# Side-chain swaps in a nanobody against a FeoA-like protein

The target is the ferrous iron transporter FeoA-like domain-containing protein from Eubacteriales.

Target sequence: MNLLNGVIGNEYIVLNINVDENIGRRLQALGLTNGTRVKILNNKKSGSIIFKVRGTRLAIGKKIAEGILVSEEE

Starting nanobody, numbered sequentially along the chain: EVQLVESGGGLVQAGGSLGLSCSASGLTSSIRISGWYRQAPGKQREFVARILNNGNTKYADTVKGRFTISRDNAKNTVYLQMNSLKPEDTAVYYCSSITIYGNRYWGQGTLVTVSS

Structure prediction before any mutation:
Amino acid sequence: MNLLNGVIGNEYIVLNINVDENIGRRLQALGLTNGTRVKILNNKKSGSIIFKVRGTRLAIGKKIAEGILVSEEE
Amino acid sequence: EVQLVESGGGLVQAGGSLGLSCSASGLTSSIRISGWYRQAPGKQREFVARILNNGNTKYADTVKGRFTISRDNAKNTVYLQMNSLKPEDTAVYYCSSITIYGNRYWGQGTLVTVSS
Repeated sequence: MNLLNGVIGNEYIVLNINVDENIGRRLQALGLTNGTRVKILNNKKSGSIIFKVRGTRLAIGKKIAEGILVSEEE
Repeated sequence: EVQLVESGGGLVQAGGSLGLSCSASGLTSSIRISGWYRQAPGKQREFVARILNNGNTKYADTVKGRFTISRDNAKNTVYLQMNSLKPEDTAVYYCSSITIYGNRYWGQGTLVTVSS
């Protein structure tokens, strides 16, 4: 599954980040790396996906979220 | 493609300990998540423990404090140390992995029987 389909309040593990190279580097610098846990804070279809990683809140667009492959924790 | 083989199952008395191993082969560098599940007769398969490549772990509440998952990256092997075993821990234990592509793989299972 990808981050766009994340459920509010659930945690996920980042499996792979397939986004534009420059965007990917910026996300990694903010703590979004492979194997990292993320928690979905807000996920409305018509807006940004807001999630927490390593204590930091991030907001990303739908296109970027589609490129982030995740798994449920179990 | 990833292939998983469990070992270490057997018969053990309540209160005893048992160590399980899961050997991975094939495209093992693609594995992101490794874990253990179990299925008792007539019950649904349930989560036991998982470990991430960065070492982070998670346990089911029913085994927390008694079971320990660990990983030897050099041997591509994941372990489950089971202590203070109870008859309720009797099940077929399955190793599982999830790759960077989102594919889940399963071992064939190893039977653990805990007698009172």

All structures and binding effects described here were computed, not measured.

## Trial 1: I33K

The CDR1 swap I33K was predicted to bind far worse than the starting design, which remained the baseline. The binder's I33 had rested against target I13 and L15, and with lysine no reliable pose emerged. In this sequence, a charged group may have been a poor exchange for that hydrophobic contact.

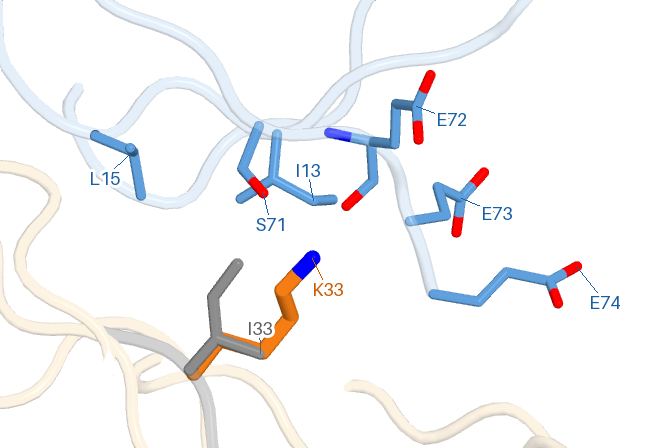
I33K, laid onto the earlier pose near target I13, L15 and S71 to E74, with the old side chain gray, the new one orange and target residues blue. Each close-up shows one of several predicted models, with close polar atoms joined by dashes; the text follows the consensus of the predictions, so the two can differ.

## Trial 2: I100Q

The calculation favored I100Q in CDR3, making it the new baseline. Isoleucine had only grazed target L15, N16 and L69, whereas glutamine settled against N16, plausibly a better partner for a polar amide.

Contacts with target E74 also shifted and may have contributed. Binder Y37 gained a hydrogen bond to it and R104 a salt bridge, while K58 traded its salt bridge for a hydrogen bond to the E74 backbone.

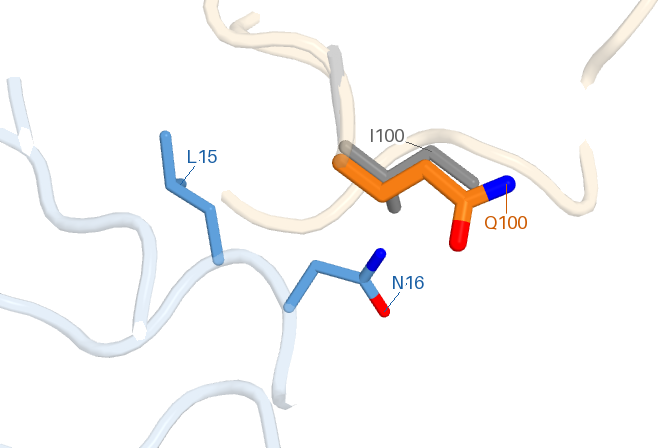
I100Q beside target L15 and N16.

## Trial 3: Q100F

Q100F was predicted to be very harmful and was dropped. Glutamine had lain against target N16, but the phenylalanine variant could not be placed with confidence. A rigid aromatic ring may fit this spot less readily than a flexible chain.

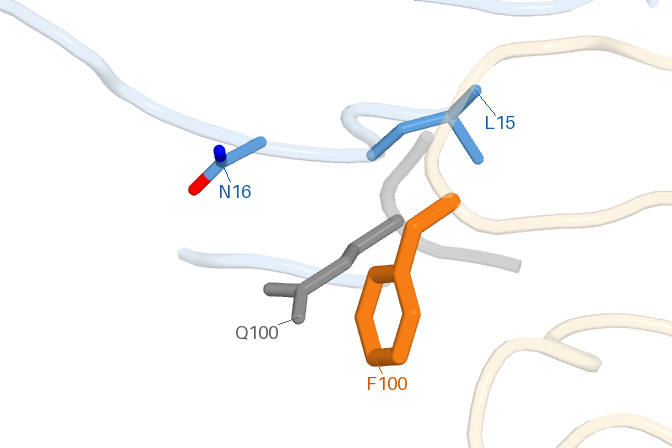
Q100F beside target L15 and N16.

## Trial 4: R32A, L52F, T99S and Q100I

Together, R32A, L52F, T99S and Q100I were strongly disfavored by the calculation. In the baseline, R32 touched target L15 and N34 and hydrogen-bonded to the L15 backbone. Binder L52 met target I13, Q100 met N16, and T99 only brushed L15. The variant had no dependable pose, and no single swap could be blamed.

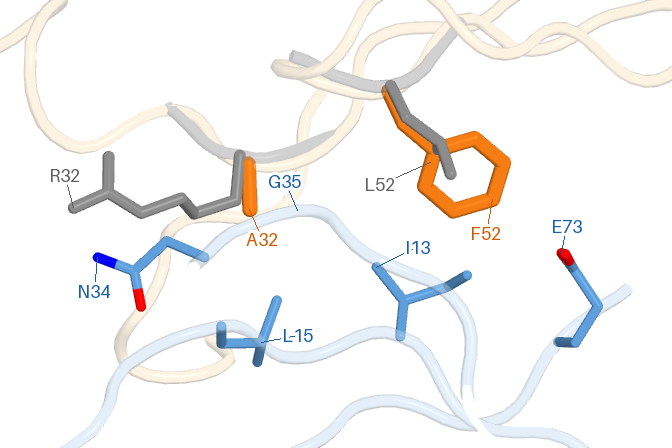
L52F and R32A, laid onto the earlier pose near target I13, L15, N34, G35 and E73.

## Trial 5: L52R

With L52R in CDR2, the nanobody was predicted to bind much worse. Leucine had made a hydrophobic contact with target I13, and arginine left the binding mode uncertain. Its length, or its positive charge near target R37, could have been responsible.

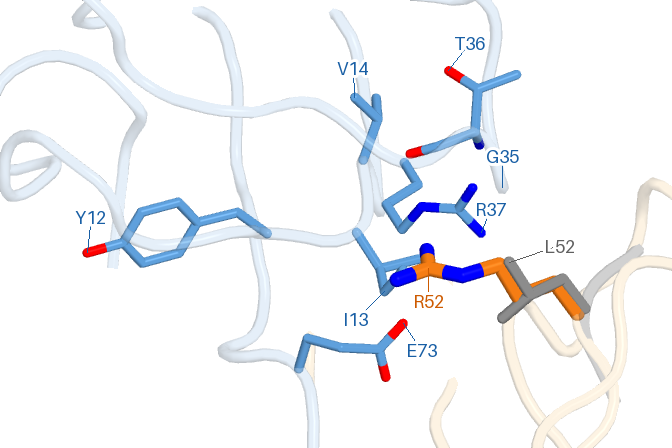
L52R, laid onto the earlier pose near target I13, G35, R37 and E73.

## Trial 6: R32K

The calculation strongly disfavored R32K. Lysine kept the positive charge, yet no credible pose replaced the one in which arginine touched target L15 and N34 and bonded to the L15 backbone. Charge alone was apparently not what this position needed.

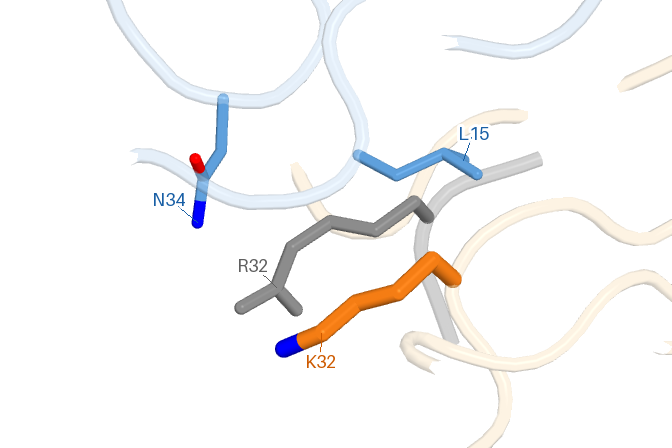
R32K beside target L15 and N34.

## Trial 7: I33L, R50S, L52W and Q100V

The combination of I33L, R50S, L52W and Q100V was predicted to bind far worse. It removed binder R50's salt bridge to target E73 and altered the side chains facing target I13, L15 and N16. With no trustworthy pose, these effects could not be separated, and the baseline still carried only I100Q.

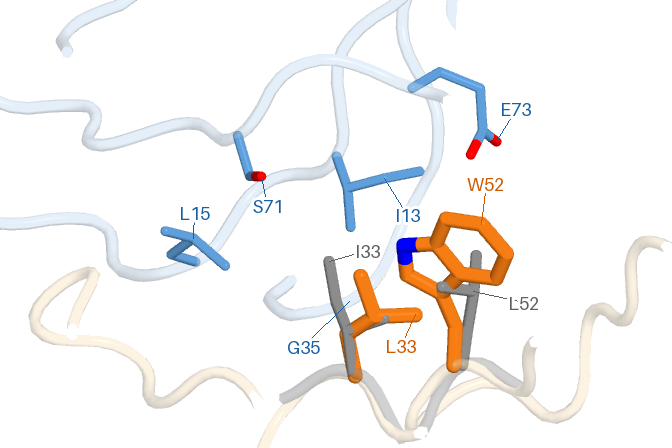
L52W and I33L, laid onto the earlier pose near target I13, L15, G35, S71 and E73.

## Trial 8: R32V

R32V was predicted to be helpful and joined the baseline. Valine gave up arginine's backbone hydrogen bond and its contact with target N34, but stayed against target L15. Binder L52 also gained contact with target R37. The hydrogen bond was therefore dispensable, and a compact hydrophobic side chain may suit L15 better than either long, charged one.

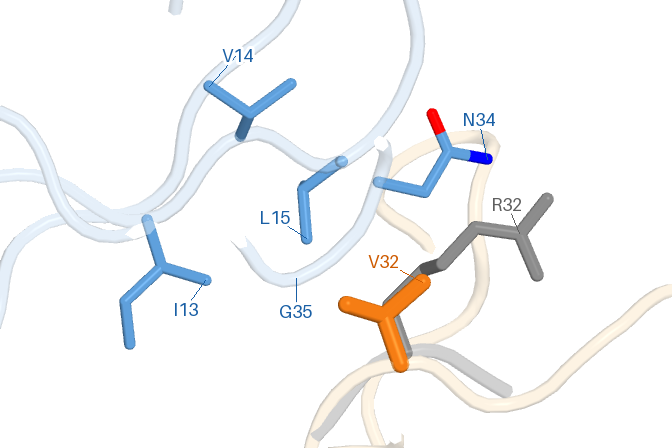
R32V beside target I13, V14, L15, N34 and G35.

## Trial 9: K58T

Predicted binding fell sharply with K58T in CDR2, so lysine stayed. It had lain against target E74 and hydrogen-bonded to its backbone, while the shorter threonine bonded to target R37 instead. Binder I33 gained contact with E73, and R50 with E73 and E74, but framework residues Y37 and F47 both lost their packing against E74. This suggested that lysine helped seat the target's acidic tail on the framework.

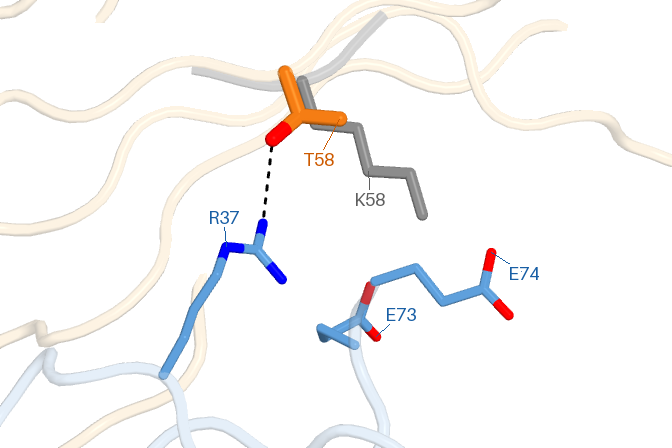
K58T beside target R37, E73 and E74.

## Trial 10: I33K, N53I, T99N and Y101V

The set I33K, N53I, T99N and Y101V was predicted to bind better, and all four were carried forward. Where isoleucine had touched target I13 and L15, K33 hydrogen-bonded to the backbone of E72 and E74. Binder R50 gained a hydrogen bond to the E73 backbone, and K58 exchanged its backbone bond for salt bridges to E73 and E74.

The other swapped positions remained peripheral, with 53 near target N34 and G35, 99 near L15, and 101 near L69. A firmer grip on the acidic tail may explain the gain, but no swap was isolated. I33K had been strongly disfavored in trial 1, so its effect apparently depended on the surrounding sequence.

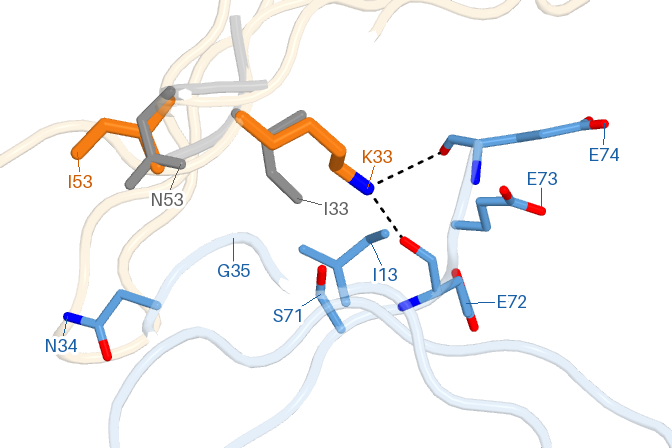
I33K and N53I beside target I13, N34, G35 and S71 to E74.

## Trial 11: R50V, I53L, K58V and V101I

Combining R50V, I53L, K58V and V101I was predicted to be very harmful. Binder R50 and K58 had supplied the salt bridges to target E73 and E74, which valine cannot form, and no convincing pose remained. Losing those charges seemed a likelier cause than the conservative swaps at the rim, though neither was tested separately.

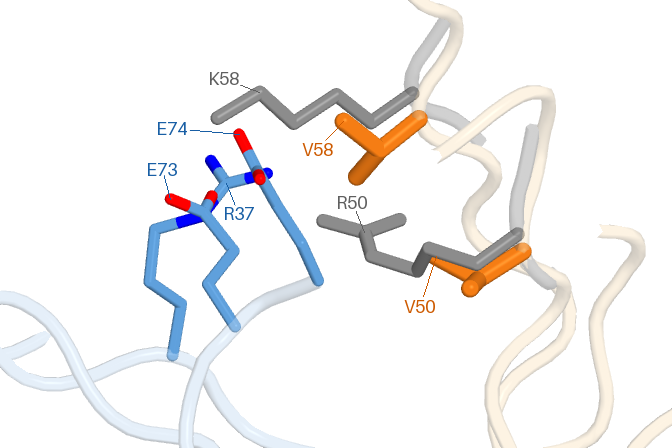
K58V and R50V beside target R37, E73 and E74.

## Trial 12: L52R, N56Y, I98T and R104S

The calculation weighed heavily against L52R, N56Y, I98T and R104S together. Binder L52 had contacted target I13 and R37, and I98 had covered L15, while N56 and R104 only skimmed R37 and E74, respectively. The variant could not be reliably positioned. L52R might have been enough, given trial 5, but the others could have contributed.

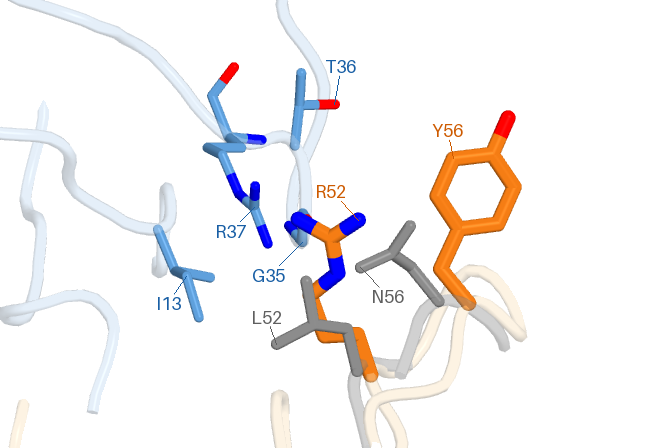
L52R and N56Y beside target I13, G35, T36 and R37.

## Trial 13: G102A

G102A in CDR3 was predicted to be harmless but no real improvement, and was not kept. Both glycine and alanine made only glancing contact with target L15 and L69, so the extra methyl group apparently had little to do. Binder Q100 regained contact with target N16, without evident benefit.

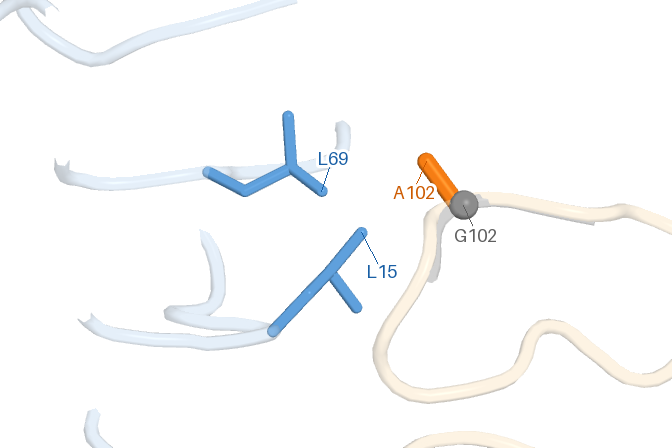
G102A beside target L15 and L69.

## Trial 14: I98S

The CDR3 swap I98S was predicted to bind far worse and was discarded. Isoleucine had pressed against target L15, which the small, polar serine scarcely reached. The lost hydrophobic contact was the likely cause, and renewed contact between binder Q100 and target N16 did not compensate.

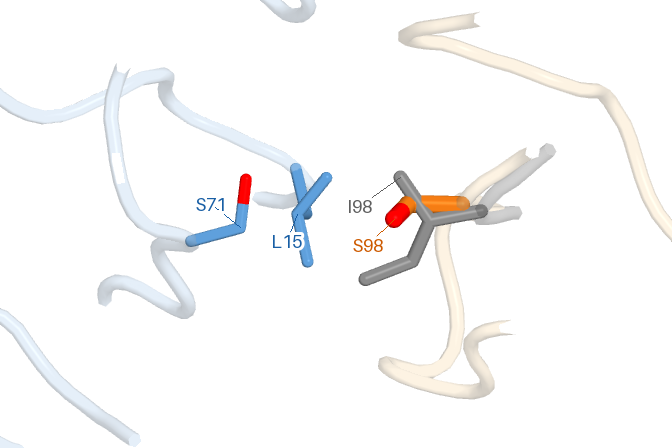
I98S beside target L15 and S71.

## Trial 15: Q100M

Predicted binding was essentially unchanged by Q100M, so glutamine was retained. In this baseline it hydrogen-bonded to target N34, whereas methionine lay against N16. Since both did better than expected of a purely polar site or a general hydrophobic one, shape may matter most here: they are flexible and unbranched near the backbone, unlike the isoleucine and phenylalanine tried earlier.

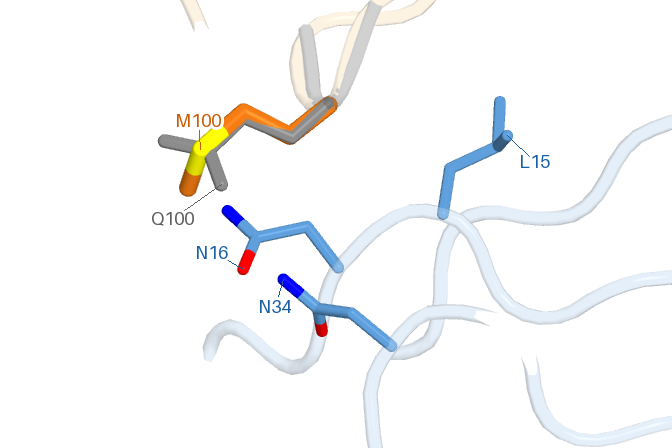
Q100M beside target L15, N16 and N34.

## Trial 16: L52Y

L52Y was strongly disfavored by the calculation. Leucine had fitted against target I13 and R37, and tyrosine yielded no well-defined pose. Every replacement tried here was larger than leucine, which suggested limited room, although only arginine and tyrosine were tested alone.

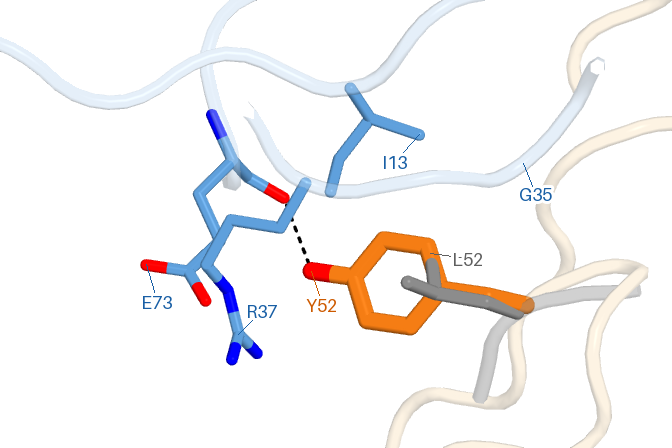
L52Y beside target I13, G35, R37 and E73.

## The best design and what the target wants

The best design came from trial 10 and carried R32V, I33K, N53I, T99N, I100Q and Y101V. It had a confidently modelled interface and was predicted to bind far better than the start.

Final sequence: EVQLVESGGGLVQAGGSLGLSCSASGLTSSIVKSGWYRQAPGKQREFVARILINGNTKYADTVKGRFTISRDNAKNTVYLQMNSLKPEDTAVYYCSSINQVGNRYWGQGTLVTVSS

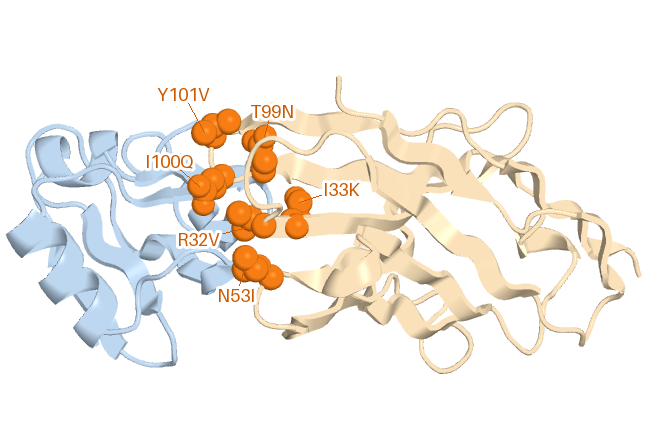
The final complex, with the target pale blue, the binder pale orange and side chains differing from the start as orange spheres.

The predictions favor aliphatic side chains against the target's hydrophobic patch, with binder V32 and I98 on L15, and L52 on I13 and the neighboring R37.

At the target's acidic tail, they favor long, positive side chains. Binder R50 paired with E73 despite lying near the like-charged target R37, and K58 paired with E73 and E74, while framework Y37 and F47 supported E74. K33 bonded to the tail's backbone, but was favored only in company with other swaps.

At binder position 100, near target N16 and N34, the predictions favor a flexible chain such as glutamine or methionine. They argue against phenylalanine there, lysine at 32, larger residues at 52, serine at 98, and shortening K58.